We start with a nanobody that is modelled sitting across a strand and the adjoining loop of its target, a WGR domain-containing protein from Okeania.

Here is the target: MEEKNEVMSIKKASLRYQDEKSDKVYEVEIVYHGWNKYQVNFSYGRTGRKLKSDTKTKTPVSLNEAETIFDELVNYKQKRGYNISDFQHIYYEYLLEISLPERQKIIN

And here is the starting nanobody: QLQLVESGGGLVQAGGSLRLSCTASGSADFMGWFRQGPGKEREFVAVINLNRGITYYVDSVKGRFTISRDNAKNTLYLQMNSLKSEDTAVYYCAAQRFRNIPKTYWGKGTRVTVSS

Computed backbone of the complex, before any changes:
């Protein structure tokens, strides 16, 4: 009946920080909202607990802009000691038809 | 196949309000409104991600127009307040299914004329 939210996600990274006193996660995703509108969303909190969520893009951005924001967030967290625990390029065959140059960037 | 039928266009004085409606024959993941003014290209007005409830607007209508959906009636709305002469256009309902991107399903349009 309802379309699944996860099918709108085109890129997702999960990162984890662990030391003697902390165990926390950070997740970031790029979500498609139609007609070349993208959102970069993130979630964070203690591992195993309900995560807080927010967005870097209250106003939609292009794919290139979304990828820049995504990479900046991942790089910033890695510099703070987070390690990538999962990384997904969510590529569906129908994405081959929306924009070959932009979809080829996603695949790379 | 997805069919879209708009209604609610008409003649209105500047500063007035109109509500456009769009009835869809089936489900979609994204719906939106575009408009084409005299001698202009079709331009984005507003979009809603029906699965996440997130909306976006072109800057020129932000704060004046509200896109919304009545799930029970399978109907998309555009509430247009504080109308200006530059809002004069044919307004088109549009829909996309994520699996069919970039295909866009278009309505035939509904005419909005804003007079001074």
């Amino acid at each position: 009946m309802e379309e699944k939210n996860e099918v709108m996600s085109i890129k997702k990274a999960s990162l984890r920080y662990q030391d003697e006193k902390s165990d926390k996660v950070y997740e970031v995703e790029i979500v498609y909202h139609g007609w070349n509108k993208y959102q970069v969303n993130f979630s964070y909190g203690r591992t195993g607990r309900k995560l807080k969520s927010d967005t870097k893009t209250k106003t939609p951005v292009s794919l290139n802009e979304a990828e820049t924001i995504f990479d900046e967030l991942v790089n910033y967290k890695q510099k703070r000691g987070y390690n990538i625990s999962d990384f997904q390029h969510i590529y569906y065959e129908y994405l081959l038809e929306i924009s070959l140059p932009e979809r080829q960037k996603i695949i790379n | 196949q997805l069919q879209l039928v708009e209604s609610g266009g008409g003649l209105v004085q500047a500063g007035g309000s109109l509500r456009l409606s769009c009835t869809a024959s089936g489900s979609a993941d994204f719906m939106g409104w575009f408009r084409q003014g005299p001698g202009k290209e079709r331009e984005f007005v507003a979009v809603i991600n029906l699965n996440r409830g997130i909306t976006y607007y072109v800057d020129s209508v932000k704060g004046r127009f509200t896109i919304s959906r009545d799930n029970a009636k399978n109907t998309l709305y555009l509430q247009m307040n504080s109308l200006k002469s530059e809002d004069t256009a044919v307004y088109y309902c549009a829909a996309q299914r994520f699996r069919n991107i970039p295909k866009t399903y278009w309505g035939k349009g509904t005419r909005v004329t804003v007079s001074s």

Every structure and outcome we discuss is a computer prediction, with no measurement behind it. Residues are numbered sequentially along each chain, without an antibody numbering scheme.

The target's loop residue W35 lies among the binder's F30, F34, V47, A94, Q96 and T104. On the strand beside it, target H33 meets binder F30, N49, I54 and Y56, while target Y32 meets binder F30, Q96, F98 and I101. Further out, binder R52 forms a salt bridge with target E29, and binder D29, F30 and F98 rest against M8 in a target helix.

Each mutant of the nanobody is built from, and compared with, the best design so far, which we call the reference.

## Mutant 1: N49S and R99Y

Together, N49S and R99Y are predicted to diminish binding sharply. In the reference, binder N49 hydrogen-bonds to target H33, while binder R99 has no consistent partner. Serine may be too short to make that bond, but the mutant cannot be placed reliably on the target, and either mutation could be responsible.

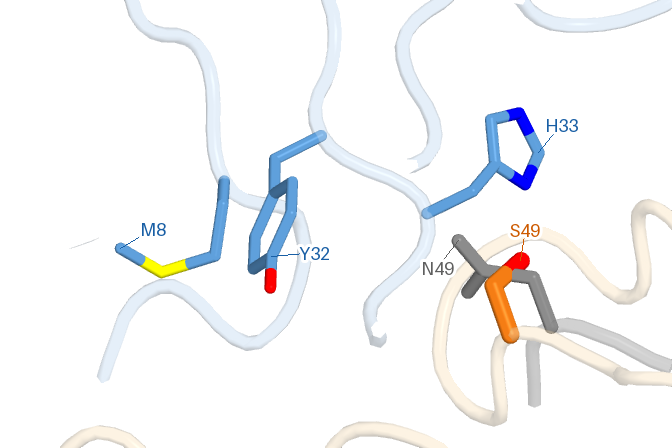
N49S near target M8, Y32 and H33, with the old side chain in gray, the new one in orange and target residues in blue. Dashes in these pictures mark polar contacts in a single prediction; only those that persist from model to model count as bonds in the text.

## Mutant 2: I54L and Y56N

With I54L and Y56N, predicted binding is greatly diminished. Both original side chains lie against target H33, and the tyrosine also touches target P60 and hydrogen-bonds to target Q39. No dependable complex emerges, so we can only infer that a small amide replaces the ring poorly, or that leucine branches in an awkward place.

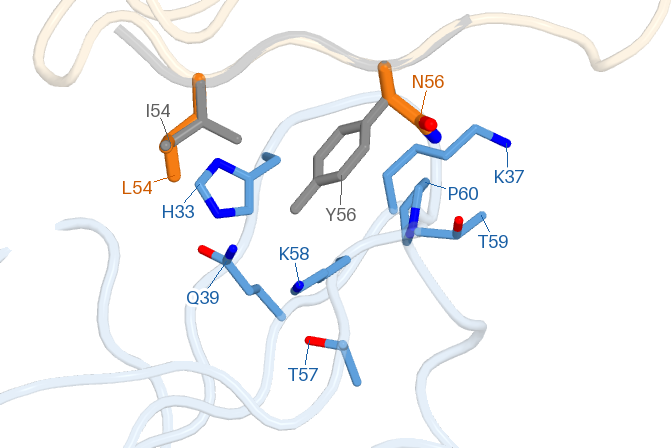
I54L and Y56N, overlaid on the reference pose, with target H33, Q39 and P60.

## Mutant 3: N51R and T104L

Pairing N51R with T104L strongly diminishes computed binding. Binder N51 only grazes the target, whereas binder T104 both touches and hydrogen-bonds to target W35. Leucine is bulkier and has no hydroxyl, which might explain the loss, though the mutant's placement is uncertain and the new arginine may contribute.

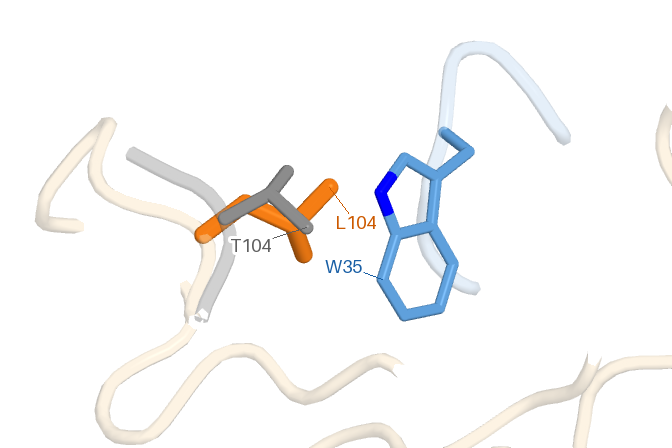
T104L beside target W35, overlaid on the reference pose.

## Mutant 4: F30I and V47Y

F30I and V47Y are expected to diminish binding severely. The ring of binder F30 spans target M8 and the stretch from Y32 to W35, and binder V47 sits against that same tryptophan. The mutant finds no convincing position. Plausibly, isoleucine covers too little of this surface while tyrosine crowds a space suited to valine.

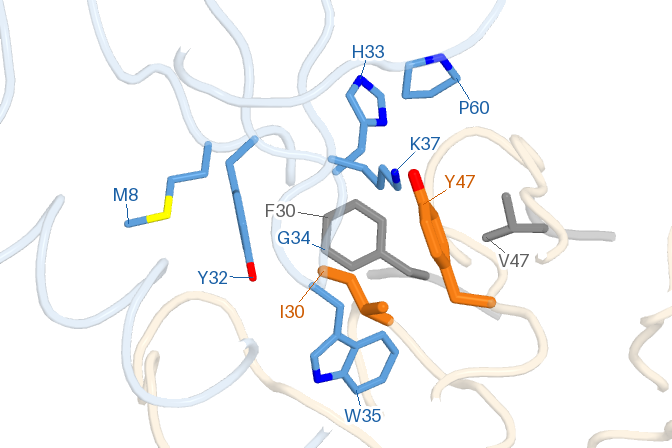
F30I and V47Y with target M8, Y32, H33, G34 and W35.

## Mutant 5: F98V and I101T

We make F98V and I101T, and modelled binding diminishes steeply. Binder F98 lies on a hydrophobic patch of target V7, M8, Y32, Y92 and L95, with binder I101 also against Y32. Smaller side chains would probably bury less of that patch, although we have no trustworthy complex to check. The starting design remains the reference.

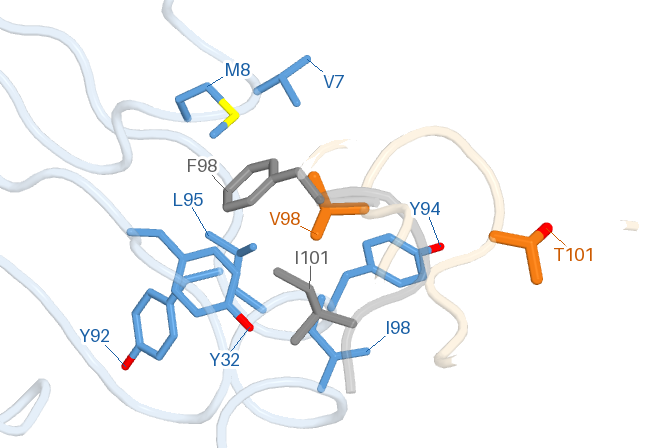
F98V and I101T with target V7, M8, Y32, Y92 and L95.

## Mutant 6: N51V and R52Y

The combination of N51V and R52Y is predicted to boost binding. Binder V51 settles against target M8, which the asparagine only brushes. At binder position 52, arginine's salt bridge to target E29 and hydrogen bond to the target's N5 backbone give way to a ring lying against target M8, V31 and H33.

Better nonpolar cover of the methionine may outweigh these losses and others, including the bond from binder Q96 to the target's W35 backbone. We carry both mutations forward in the new reference.

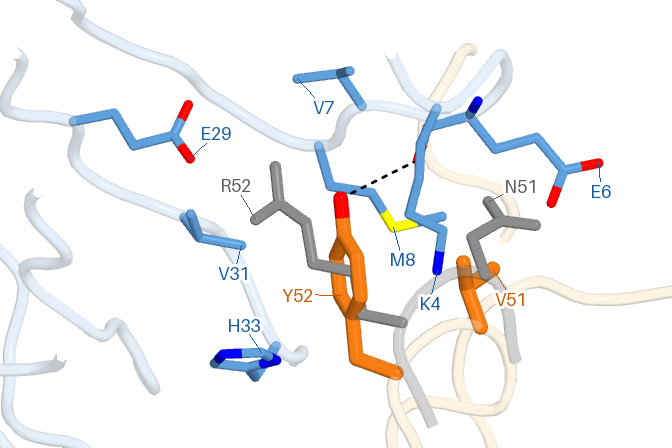
N51V and R52Y with target M8, E29, V31 and H33.

## Mutant 7: F98R and P102G

Introducing F98R and P102G diminishes predicted binding. In this reference, binder F98 contacts target M8, I10, Y32 and Y91, but arginine merely skims target E3 and V7. Glycine gives up proline's contact with target I98. A charged side chain probably suits this patch poorly, and glycine may also loosen the binder's loop.

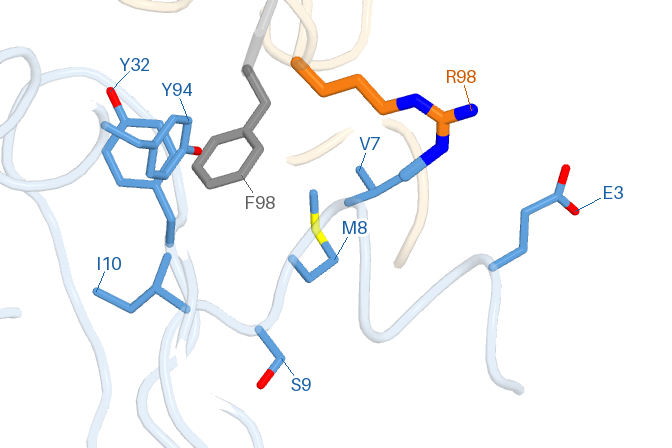
F98R with target E3, V7, M8, I10 and Y32.

## Mutant 8: D29E and Y56L

For D29E with Y56L, the prediction is greatly diminished binding. Binder D29 touches target M8, and binder Y56 now lies along target K37, T59 and P60. Leucine may lack the ring's reach, or the longer glutamate may fit badly. Without a reliable placement, we cannot tell which.

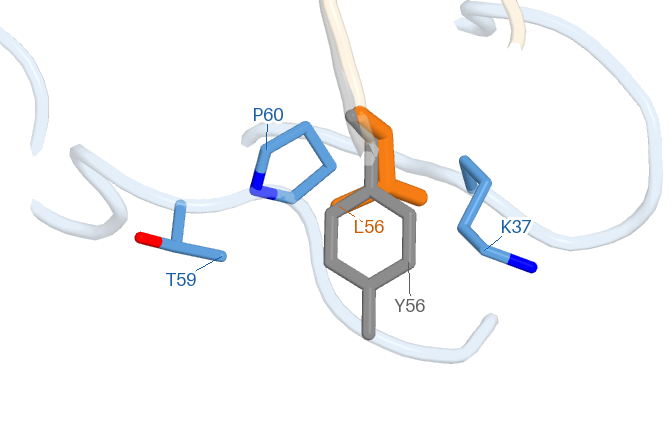
Y56L, overlaid on the reference pose, with target K37, T59 and P60.

## Mutant 9: Y52R and R99Y

Y52R, accompanied by R99Y, is computed to diminish binding heavily, leaving no well-defined complex. We remove the ring that covers target M8, V31 and H33, along with an arginine that just reaches target Y94. Mutant 1 also carries R99Y, which casts suspicion on it, but so faint a contact does not explain the loss.

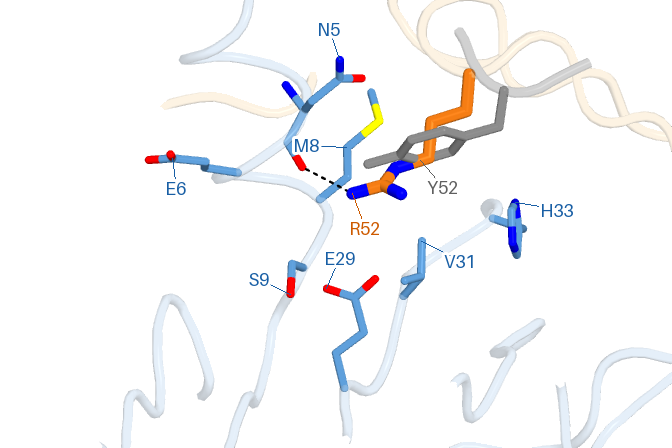
Y52R with target M8, E29, V31 and H33.

## Mutant 10: F30Y and A94M

When F30Y joins A94M, predicted binding diminishes drastically. Both binder positions border target W35, and both grow, one by a hydroxyl and the other by a long, flexible chain. The mutant's position is unresolved, but a reasonable inference is that there is little spare room around the tryptophan.

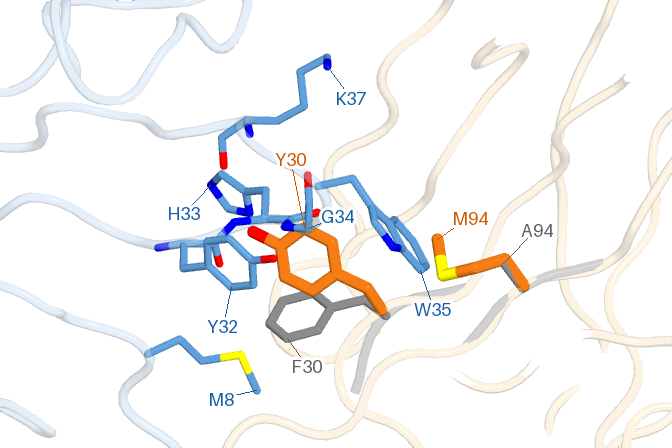
F30Y and A94M, overlaid on the reference pose, with target M8, Y32, H33 and W35.

## Mutant 11: D29E and Y52F

D29E and Y52F are predicted to diminish binding by a wide margin. Both original residues touch target M8, and the mutations merely add a methylene and remove a hydroxyl, yet no credible arrangement remains. The contacts offer no clear reason. D29E is shared with mutant 8, but we never see it alone.

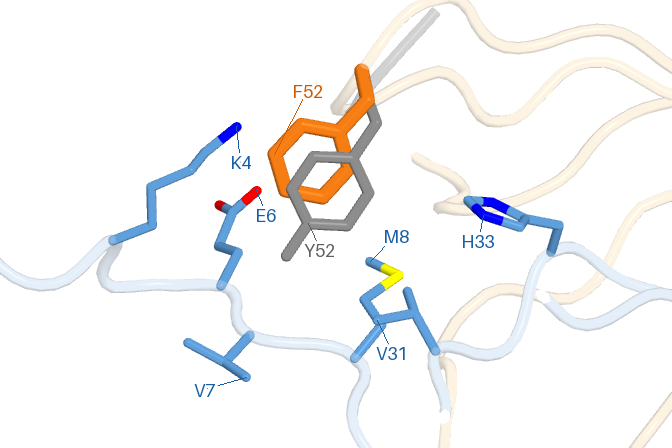
Y52F, overlaid on the reference pose, with target M8, V31 and H33.

## Mutant 12: V51W and Y56F

With V51W and Y56F, predicted binding is essentially unchanged. Binder W51 keeps the contact with target M8 and adds target K4. Binder F56 stays against target P60, trading target K37 and T59 for H33 and Q39. Both mutations may be tolerated, or their effects may cancel, and we keep neither.

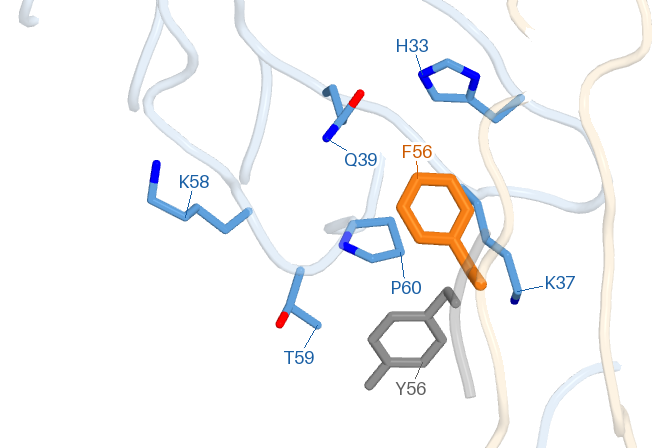
Y56F with target H33, K37, Q39, T59 and P60.

## Mutant 13: Y52H and A94V

Combining Y52H with A94V sharply diminishes modelled binding, and the nanobody's placement becomes uncertain. Histidine offers target M8 and V31 a smaller, more polar ring, while valine adds a branch beside target W35. As in mutant 10, crowding at binder position 94 is a possible cause.

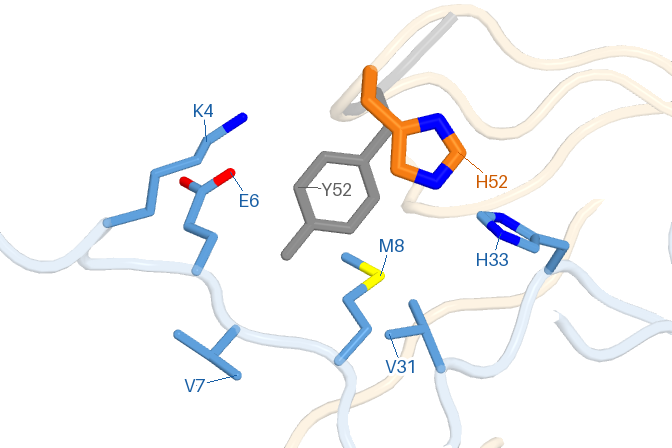
Y52H, overlaid on the reference pose, with target M8, V31 and H33.

## Mutant 14: V51N and I54W

We make V51N and I54W, and the result is a predicted boost in binding. Binder W54 keeps isoleucine's contacts with target H33, Q39 and P60 and adds a hydrogen bond to Q39. The restored binder N51 touches target K4, and binder Q96 regains its bond to the target's W35 backbone.

Tryptophan offers a broad face and a hydrogen-bond donor, which seems to suit this partly polar surface. The pair goes forward together as the new reference.

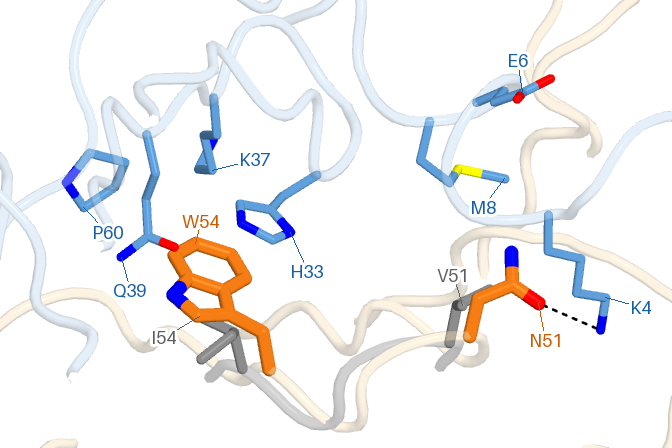
V51N and I54W with target K4, M8, H33, Q39 and P60.

## Mutant 15: Y52R and P102M

Y52R and P102M are expected to boost binding. In this reference, binder Y52 touches target M8 and hydrogen-bonds to target N5. Arginine instead bonds to target S9, rests against target V31 and restores the salt bridge to target E29. At binder position 102, methionine reaches target I98 where proline meets target Y94, and binder F98 and R99 now engage that tyrosine.

Y52R also appears in mutant 9, with the opposite outcome, so the accompanying residues evidently matter. This mutant becomes the reference.

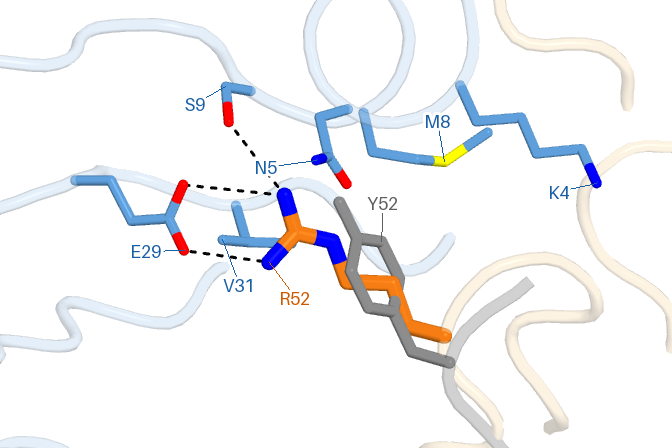
Y52R with target N5, M8, S9, E29 and V31.

## Mutant 16: R52D and F98Y

R52D with F98Y leaves computed binding about where it is. Binder D52 loses the salt bridge and only brushes target H33, while binder Y98 retains just M8 from the target's hydrophobic patch. These thinner contacts do not explain the level result, and they warn us against calling the salt bridge essential. The reference stays.

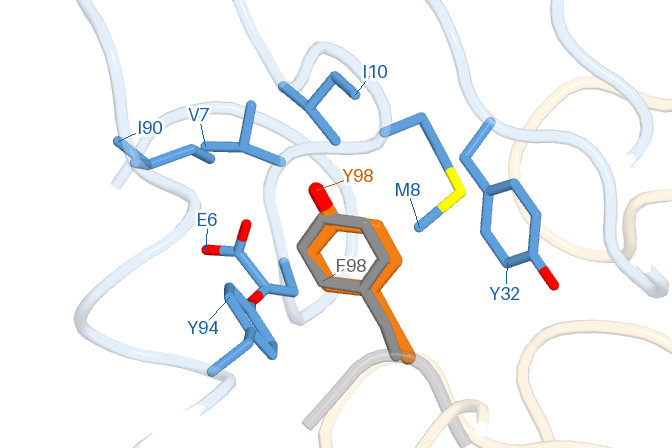
F98Y with target V7, M8, I10, Y32 and Y94.

## Mutant 17: V47Q and A94F

For V47Q and A94F, binding is predicted to diminish greatly. Both original residues are small, nonpolar neighbors of target W35. Glutamine brings a polar amide and phenylalanine a large ring, so we suspect the tryptophan no longer fits, though there is no dependable structure to confirm it.

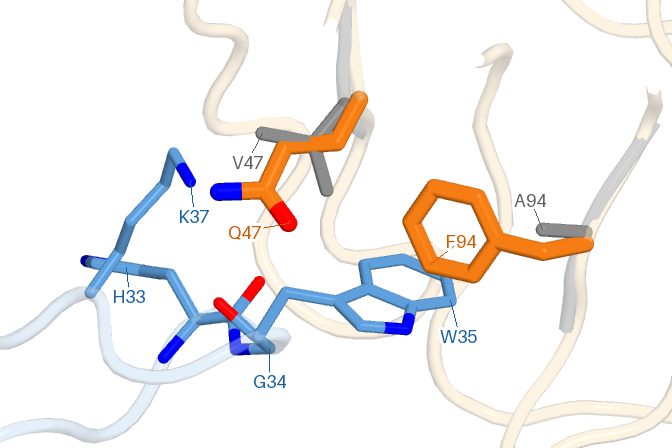
V47Q and A94F, overlaid on the reference pose, with target H33, G34, W35 and K37.

## Mutant 18: G32V and A95L

Bringing in G32V and A95L severely diminishes predicted binding. Binder G32 and A95 make only glancing contact with target W35, yet the mutant has no settled position. The added bulk might obstruct the tryptophan or disturb the nanobody's own structure around it.

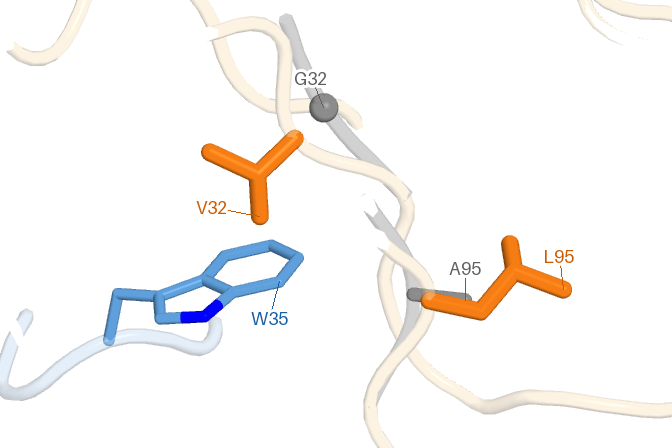
G32V and A95L near target W35, overlaid on the reference pose.

## Mutant 19: Y56F and K103S

Y56F plus K103S diminishes modelled binding, so the reference holds. The ring shifts from target K37 and T59 toward target H33 and Q39, and binder W54 loses its hydrogen bond to Q39. Binder position 103 has no steady partner either way, but binder R99 loses touch with target Y94.

Mutant 12 shows the same ring shift without a net cost. Perhaps it matters only beside binder W54, or perhaps K103S is responsible.

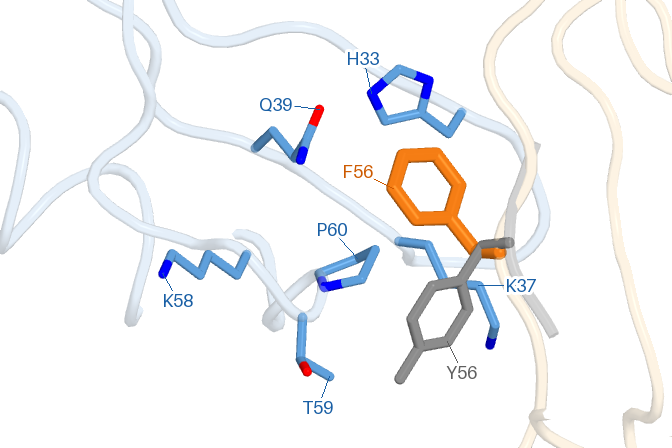
Y56F with target H33, K37, Q39, T59 and P60.

## What the predictions favor

The best design overall is mutant 15: QLQLVESGGGLVQAGGSLRLSCTASGSADFMGWFRQGPGKEREFVAVINLNRGWTYYVDSVKGRFTISRDNAKNTLYLQMNSLKSEDTAVYYCAAQRFRNIMKTYWGKGTRVTVSS

It differs from the start only by I54W and P102M, since binder positions 51 and 52 return to their original residues. Together, these mutations are predicted to boost binding greatly, and the modelled interface carries moderate confidence.

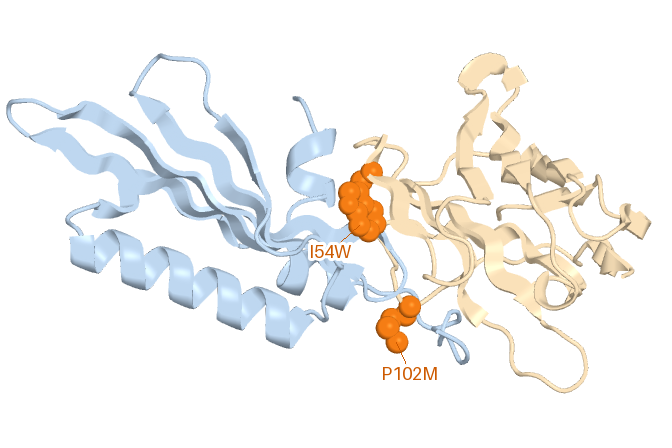
The final complex, with the target in pale blue, the binder in pale orange and the side chains from I54W and P102M as orange spheres.

So what does this target want? Our mutations come in pairs, so each single-position preference is an inference. The predictions favor a snug seat for target W35: aromatic rings at binder F30 and F34, small residues at G32, V47, A94 and A95, and hydrogen-bonding groups at Q96 and T104. Every mutant that adds bulk here has far weaker predicted binding.

Around target H33, Q39 and P60, they favor binder N49 as a hydrogen-bond partner, with the polar-edged rings of W54 and Y56 alongside. Against the target's hydrophobic surface from M8 and Y32 to Y94 and I98, they favor an aromatic at binder position 98, supported by nonpolar I101 and M102. Binder positions 51 and 52 allow more variety, depending on their neighbors, while D29 and R99 are safest left alone. Above all, the predictions favor designs that avoid crowding target W35 and avoid giving up the rings at binder positions 30, 56 and 98.